Minibinder substitutions against a bacterial DUF6305 protein

An exposed methionine sits at the heart of this site on a bacterial DUF6305 domain-containing protein, amid a nonpolar helical surface edged with lysine and arginine.

Target sequence: MKRRYVLGIICFAMVCSFMYGDLSMAAEVKPEAPVVVTTCGKSPGALMVKLICKRANLECTQNDDLTAGDLKDGAFKSVIITMGTSGKGMGAAGTNIQAEVARIEAIIAEARNQGMTVIGAHIEGKSRRVDDSDQQSIDAVGPVSDILIVKEESNWDGLFTKMAEEKNIPLYSAKETLDLVEVFKTLFGTE

Starting binder, 63 residues: SPNILSDEQAVELLKVADDEELDEFLKYMKYDDGQPLSDKFLDMLKEALPSEEYNKIIDKYHQ

Predicted structure:
């Protein structure tokens, strides 16, 4: 009886420590509101995230022209950066992928300086993985994110799975765009 | 078609959109190349949105 209790306690404590340690690596990244969302490439992705946040009862400000300077007031705890580009969107904004990457790199540096959570989101699907500008957007955001959120169809080749494994980034997936509402509710703890 | 989400999911997202978000969404998601909104999509919006919001869309995209 004593030996069973001692073995049971030790095994339970070891299992909990081992599982807690592993879960801590993945589960300790808990983002907080208020949230700001921007795009790396002037696609409609940030607007889609804003509307998803509204449905998830999550406070979220959209600013497709966000700069590092806009973060300095400390109003936000998390930044979501959507990956993928729109040639029409960049043309309308008078920008290009190089300028977008530079803007986003400065945002990420400031977000880290404040201890904000950086969330990379590729939620528009395969149409945002077709050219070099899409890949440059992904390369600027994905590997340096604290959390990755993707639509399954964007991950057909396992790109984001491999990235998340190599960088030890929690990866969340959704099949359909509206499935992201529950992902956001779970992640931010809104209901 | 080259849409990044289904018409059904687009309509569901637009139910929570304000006027500015609705205009931005329609500009990028459906009018990216200047094509008019389809009659099917307009019928779905008519069923899903308040009449005042639907009428604003019709006035903007038919006039």
């Amino acid at each position: 009886m004593k030996r069973r209790y001692v073995l049971g306690i030790i095994c339970f404590a070891m299992v909990c420590s081992f599982m807690y340690g592993d879960l801590s690596m993945a589960a300790e990244v808990k983002p907080e509101a208020p949230v700001v969302v921007t795009t790396c490439g002037k696609s409609p992705g940030a607007l889609m995230v804003k509307l998803i946040c509204k449905r998830a009862n999550l406070e979220c400000t959209q600013n497709d022209d966000l700069t590092a300077g806009d973060l300095k007031d400390g109003a936000f705890k998390s930044v979501i950066i959507t990956m993928g580009t729109s040639g029409k969107g960049m043309g309308a904004a008078g920008t290009n992928i190089q300028a977008e990457v530079a803007r986003i790199e400065a945002i990420i540096a400031e977000a880290r300086n404040q201890g904000m959570t950086v969330i990379g989101a590729h939620i528009e699907g395969k149409s945002r993985r077709v050219d070099d500008s899409d890949q440059q957007s992904i390369d600027a955001v994905g590997p340096v994110s604290d959390i990755l959120i993707v639509k399954e169809e964007s991950n057909w080749d396992g790109l984001f799975t491999k990235m998340a494994e190599e960088k030890n980034i929690p990866l969340y997936s959704a099949k359909e765009t509206l499935d992201l509402v529950e992902v956001f509710k779970t992640l931010f703890g809104t209901e | 078609s080259p849409n990044i989400l289904s018409d059904e999911q687009a309509v569901e997202l637009l139910k929570v959109a304000d006027d500015e978000e609705l205009d931005e969404f329609l500009k990028y998601m459906k009018y990216d190349d200047g094509q008019p909104l389809s009659d099917k999509f307009l019928d779905m919006l008519k069923e899903a949105l308040p009449s005042e919001e639907y009428n604003k869309i019709i006035d903007k995209y038919h006039q």

That methionine, target Met48, initially meets binder Ile4, Leu5 and Met29, while the binder's first two helices cover the surrounding surface. All structures and outcomes here are predictions, with no binding measurements behind them. Each candidate is made from the best design so far and compared with it.

What happens with Asp18→Arg/Phe25→Ile?

Prediction: The candidate scores far below the start and is dropped. Loop residue Asp18 only grazes target Lys54, whereas arginine lies against target Arg55, pairing like charges. In helix 2, position 25 trades target Leu47 for Leu51, and the binder sits differently. Repulsion and loss of the aromatic ring could both contribute.

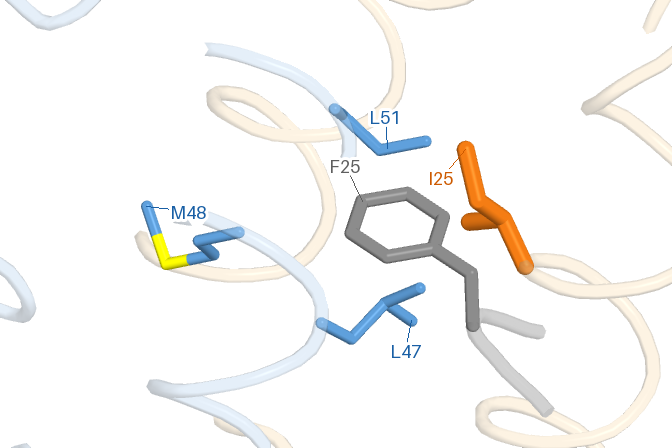
Phe25→Ile, with the old side chain gray, the new one orange, and target Leu47, Met48 and Leu51 blue. Here and below, any dashes link polar atoms that lie close in one sampled model; a bond that most other predictions lack is treated as absent in the text.

How does Asn3→Lys/Tyr31→Arg fare?

Prediction: The calculation favors it, and both substitutions carry forward. Neither original residue keeps a consistent contact. Now Lys3 brushes target Ser127, and Arg31 in helix 2 rests against target Lys88 with a backbone hydrogen bond. Binder Ile4 also reaches target Pro44. The broader footprint may explain the gain, though neither substitution can take the credit alone.

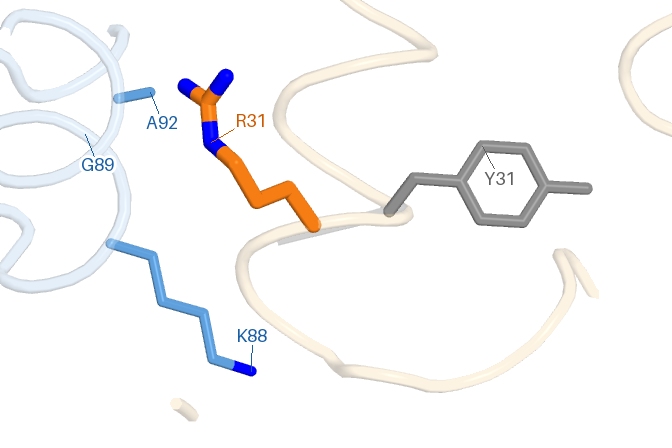
Tyr31→Arg beside target Lys88, Gly89 and Ala92, with the old binder superimposed on the new pose.

What about Glu12→Phe/Glu21→Pro?

Prediction: This pair is strongly disfavored and discarded. Glu12 in helix 1 ordinarily contacts target Arg55 and Leu178, while Glu21 in helix 2 forms salt bridges with target Lys50 and Lys54. The candidate cannot be placed reliably, so its contacts are unknown. Removing acids from a positive rim is plausibly costly, and proline may distort the helix.

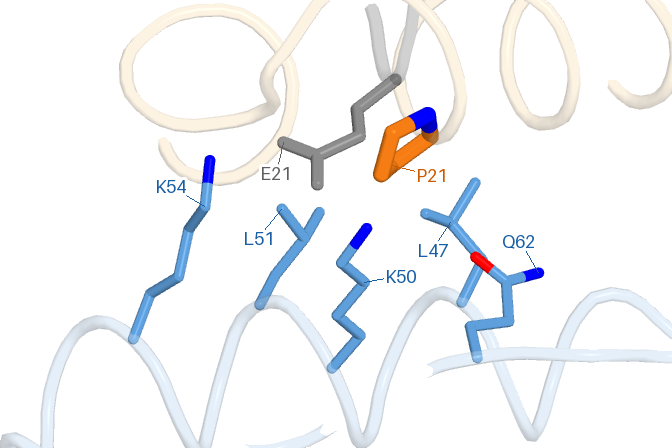
Glu21→Pro overlaid on the earlier pose, with target Leu47, Lys50, Leu51, Lys54 and Gln62.

Where does Val16→Ser/Tyr28→His rank?

Prediction: It scores about level with the best design so far, which stays. Serine in helix 1 keeps the backbone hydrogen bond to target Lys54 but loses valine's packing against target Leu51, Lys54 and Arg55. Histidine in helix 2 still meets target Pro44, without tyrosine's hydrogen bond to target Asp64. New packing between binder Glu12 and target Arg55 may partly compensate.

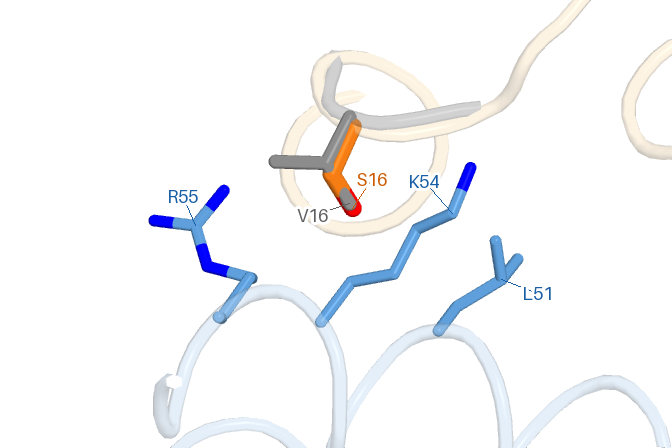
Val16→Ser with target Leu51, Lys54 and Arg55.

What does Leu5→Ile do?

Prediction: It scores above the best design so far and is kept. Leucine in this loop touches target Met48; isoleucine holds that contact and adds target Thr177. The side chains are the same size, so the benefit probably comes from shape, with branching nearer the backbone suiting the space between those target residues.

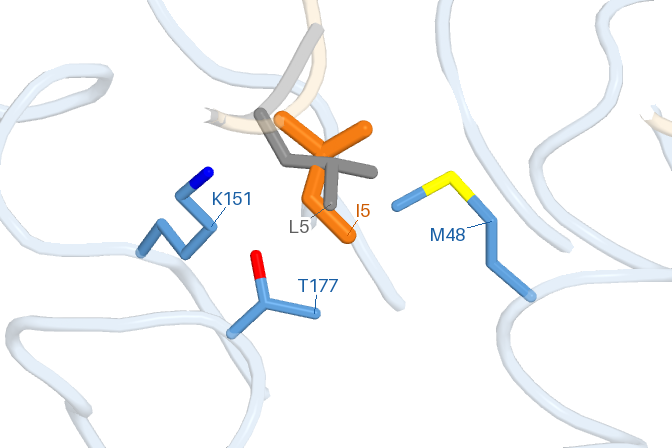
Leu5→Ile with target Met48, Lys151 and Thr177.

How does Gln9→Tyr/Val16→Trp compare?

Prediction: It scores far below the best design so far and is set aside. Gln9 in helix 1 hydrogen-bonds to the backbone of target Thr177 and Leu178; tyrosine bonds instead to that of target Pro44. Tryptophan spreads over the target's nonpolar patch from Met48 to Val181. The binder shifts, and its Ile4 loses target Pro44, Glu124 and Lys151. The bulky rings seem to gain contacts by displacing a more favorable arrangement.

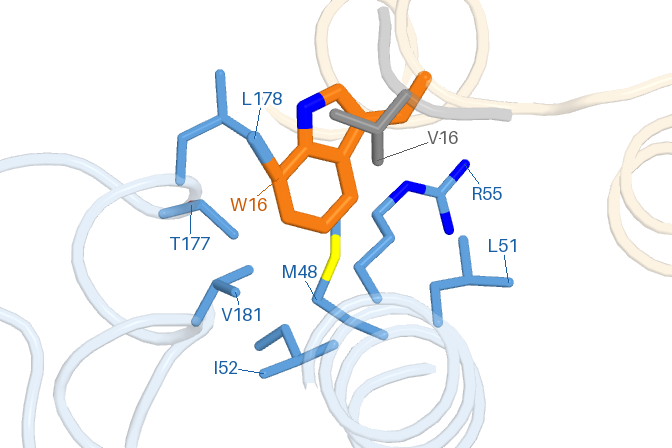
Val16→Trp with target Met48, Leu51, Ile52, Arg55, Thr177, Leu178 and Val181, the old binder superimposed on the new pose.

What follows from Ile4→Lys/Glu21→Leu?

Prediction: The calculation strongly disfavors it, and neither substitution stays. Lysine exchanges isoleucine's loop packing and backbone hydrogen bond to target Lys151 for a backbone bond to target Ser127. Leu21 touches target Lys50 and Leu51 but cannot form glutamate's salt bridges. The binder moves, breaking its Gln9 hydrogen bonds too. Any of these losses could matter.

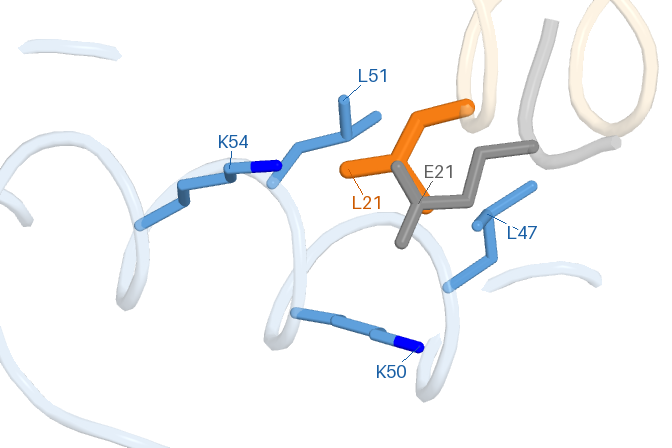
Glu21→Leu with target Leu47, Lys50, Leu51 and Lys54.

What is the effect of Gln9→Glu?

Prediction: The ranking is essentially unchanged, and Gln9 remains. The similarly shaped glutamate preserves the hydrogen bonds to the backbone of target Thr177 and Leu178. Its added packing against Thr177 may offset the cost of approaching negatively charged target Glu176.

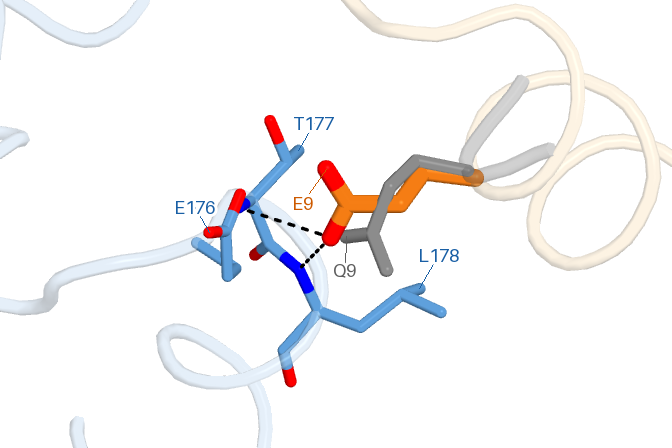
Gln9→Glu with target Glu176, Thr177 and Leu178.

How does Glu24→Gln/Arg31→Tyr score?

Prediction: It roughly ties with the best design so far and is not adopted. Gln24 in helix 2 stays against target Leu47, losing a hydrogen bond to target Gln62 but also the like charge near target Asp64, perhaps an even trade. Tyr31 retains only the backbone bond to target Lys88, and binder Tyr28 loses its hydrogen bond to target Arg128. Arginine at 31 thus appears dispensable here.

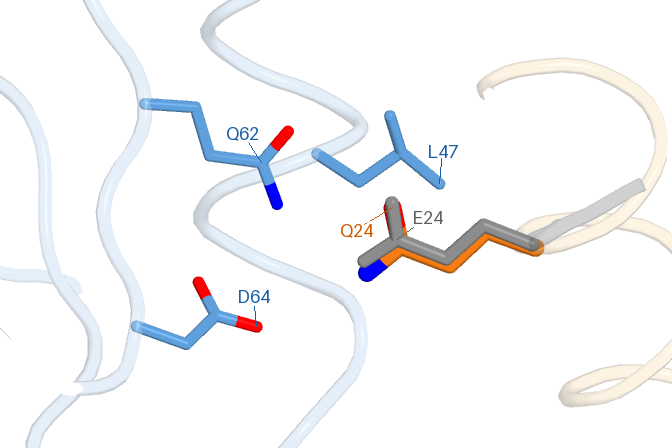
Glu24→Gln with target Leu47, Gln62 and Asp64.

What happens with Ile5→Asn?

Prediction: This substitution alone is heavily disfavored, so isoleucine stays. Polar asparagine gives up target Met48 and Thr177 and finds no lasting partner. Next door, binder Ile4 loses its packing against target Pro44 and Glu124 and its bond to Lys151. A nonpolar side chain at position 5 apparently holds this stretch of loop in place.

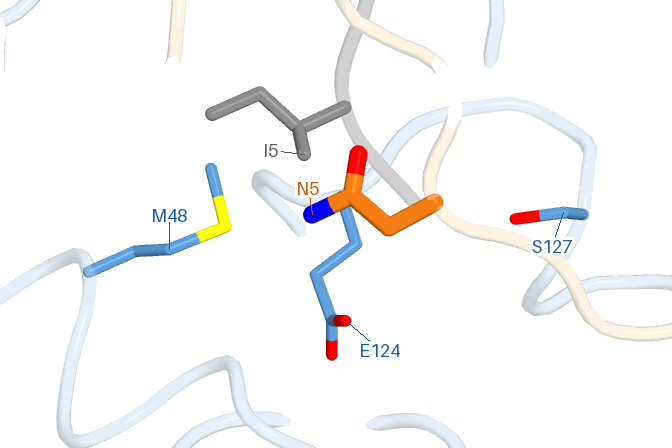
Ile5→Asn with target Met48, Glu124 and Ser127, the old binder superimposed on the new pose.

Where does Phe25→Tyr/Arg31→Asp land?

Prediction: It scores below the best design so far and is dropped. Tyr25 meets target Leu47 as phenylalanine does. Asp31 keeps the backbone bond to target Lys88 but loses the packing, and forms no salt bridge despite its opposite charge. The cost may lie there or in bringing a hydroxyl to a nonpolar surface.

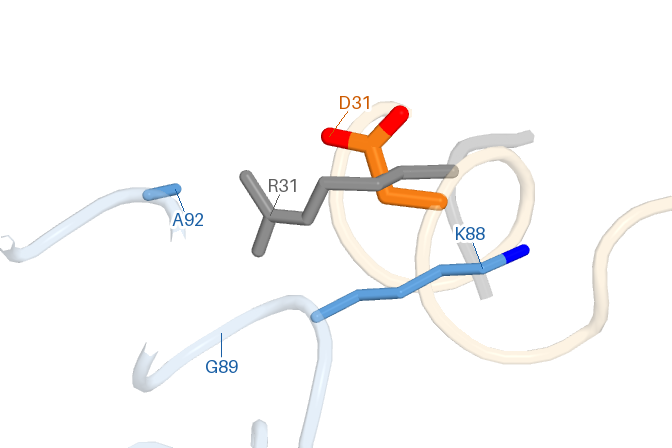
Arg31→Asp with target Lys88, Gly89 and Ala92.

What about Tyr28→Lys/Tyr54→Lys?

Prediction: The candidate is favored and becomes the best design so far. Lys28 still lies against target Pro44 and replaces tyrosine's hydrogen bond to target Arg128 with a salt bridge to target Asp64, although binder Arg31 loses its backbone bond to target Lys88. Lysine's hydrocarbon stem and charged tip seem well matched to a proline beside an acid. Binder position 54, in helix 4, has no persistent target contact either way, but could contribute indirectly.

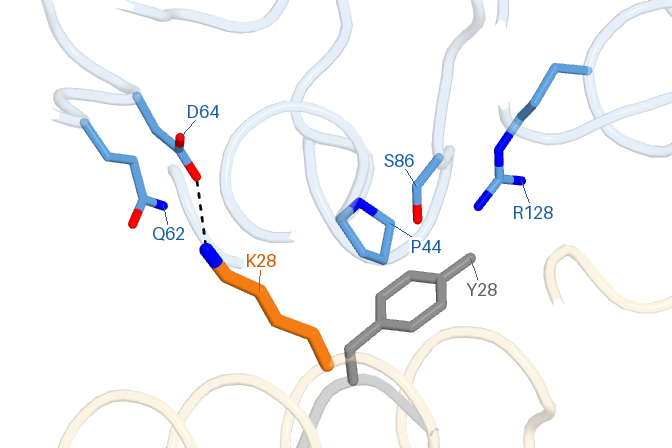
Tyr28→Lys with target Pro44, Gln62, Asp64, Ser86 and Arg128.

How does Pro2→Asn/Arg31→Gln fare?

Prediction: The calculation shows no real preference, and neither substitution is kept. Pro2 skims target Lys126 and Ser127, and asparagine skims only the latter. Gln31 rests against target Lys88 and Gly89, where arginine meets Lys88 and Ala92. These peripheral contacts look interchangeable.

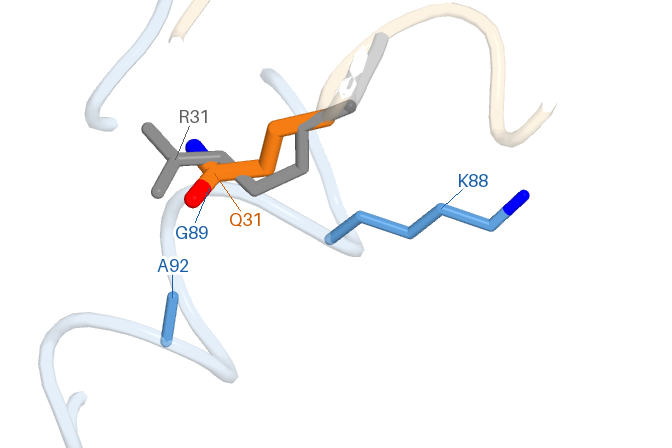
Arg31→Gln with target Lys88, Gly89 and Ala92.

What does Lys3→Arg/Leu13→His do?

Prediction: It scores far below the best design so far and is discarded. Lys3 has only glancing contact with target Glu124 and Ser127, but Leu13 in helix 1 nestles among target Leu51, Ile52 and Leu178. No dependable arrangement emerges for the candidate. Polar histidine in that oily patch is the likelier cause, though it is not tested alone.

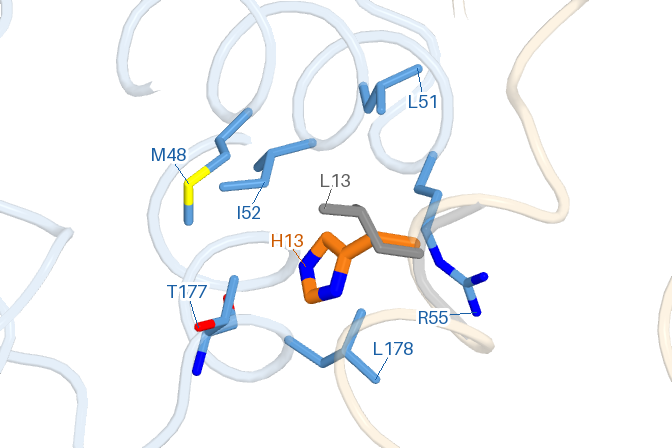
Leu13→His overlaid on the earlier pose, with target Met48, Leu51, Ile52, Arg55, Thr177 and Leu178.

How does Ile4→Arg/Asp18→Ser compare?

Prediction: It comes out about even, leaving the best design so far in place. Arg4 gives up target Pro44 and Met48 and lies against positively charged target Arg128, yet keeps target Glu124 and the backbone bond to Lys151. Ser18, like aspartate, hardly reaches target Lys54. Binder Val16 loses target Leu51, but binder Phe25 and Met29 now cover target Met48, possibly making up the difference.

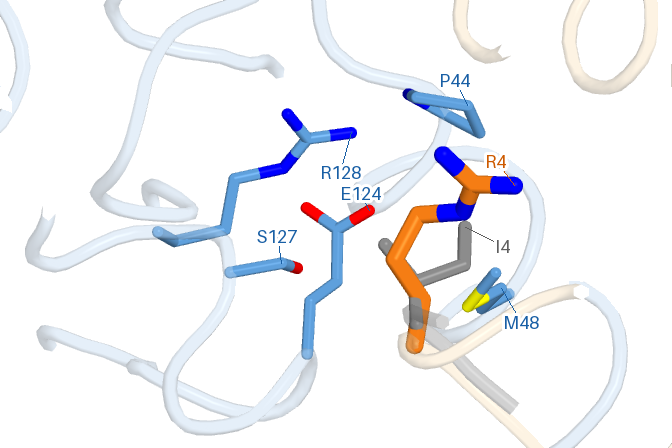
Ile4→Arg with target Pro44, Met48, Glu124, Ser127 and Arg128.

Where does Leu13→Phe/Val16→Asp rank?

Prediction: It is disfavored and not carried forward. Phe13 adds target Met48 and Thr177 to leucine's contacts, while binder Ile5 loses Met48. Asp16 gains a salt bridge with target Arg55 but sheds packing against target Leu51 and Lys54. The ring may crowd Ile5, or the acid may sit poorly beside the nonpolar patch.

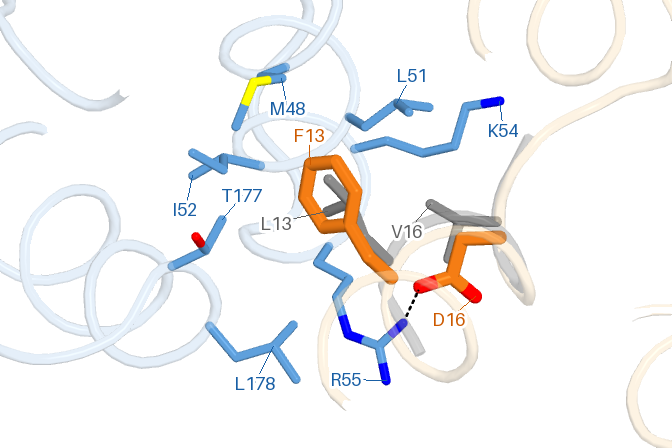
Leu13→Phe/Val16→Asp with target Met48, Leu51, Ile52, Lys54, Arg55, Thr177 and Leu178.

The best design overall carries Asn3→Lys/Leu5→Ile/Tyr28→Lys/Tyr31→Arg/Tyr54→Lys. It scores far above the start, and its interface is predicted with confidence.

Final sequence: SPKIISDEQAVELLKVADDEELDEFLKKMKRDDGQPLSDKFLDMLKEALPSEEKNKIIDKYHQ

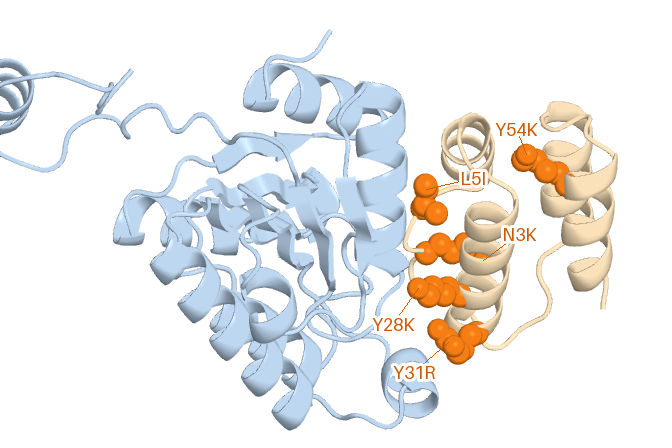
The final complex, with the target pale blue, the binder pale orange and side chains that differ from the start as orange spheres.

For this target, the predictions favor a nonpolar center of modest-sized side chains: isoleucine at binder position 5 against target Met48 and Thr177, and leucine at 13 against target Leu51, Ile52 and Leu178. Binder Phe25 covers target Leu47 alongside. The higher-ranked designs also keep a backbone hydrogen bond from position 4 to target Lys151, with glutamine or glutamate at 9 bonding to the backbone of target Thr177 and Leu178.

Around that center, they favor complementary charge: glutamate at 21 facing target Lys50 and Lys54, and lysine at 28 facing target Asp64, though both inferences rest on paired substitutions. Positions 2, 24 and 31 allow some variety. The calculation argues most directly against asparagine at 5. Paired substitutions also suggest avoiding histidine at 13, loss of the acid at 21, and large rings at 9 and 16, where extra contacts come with a displaced binder.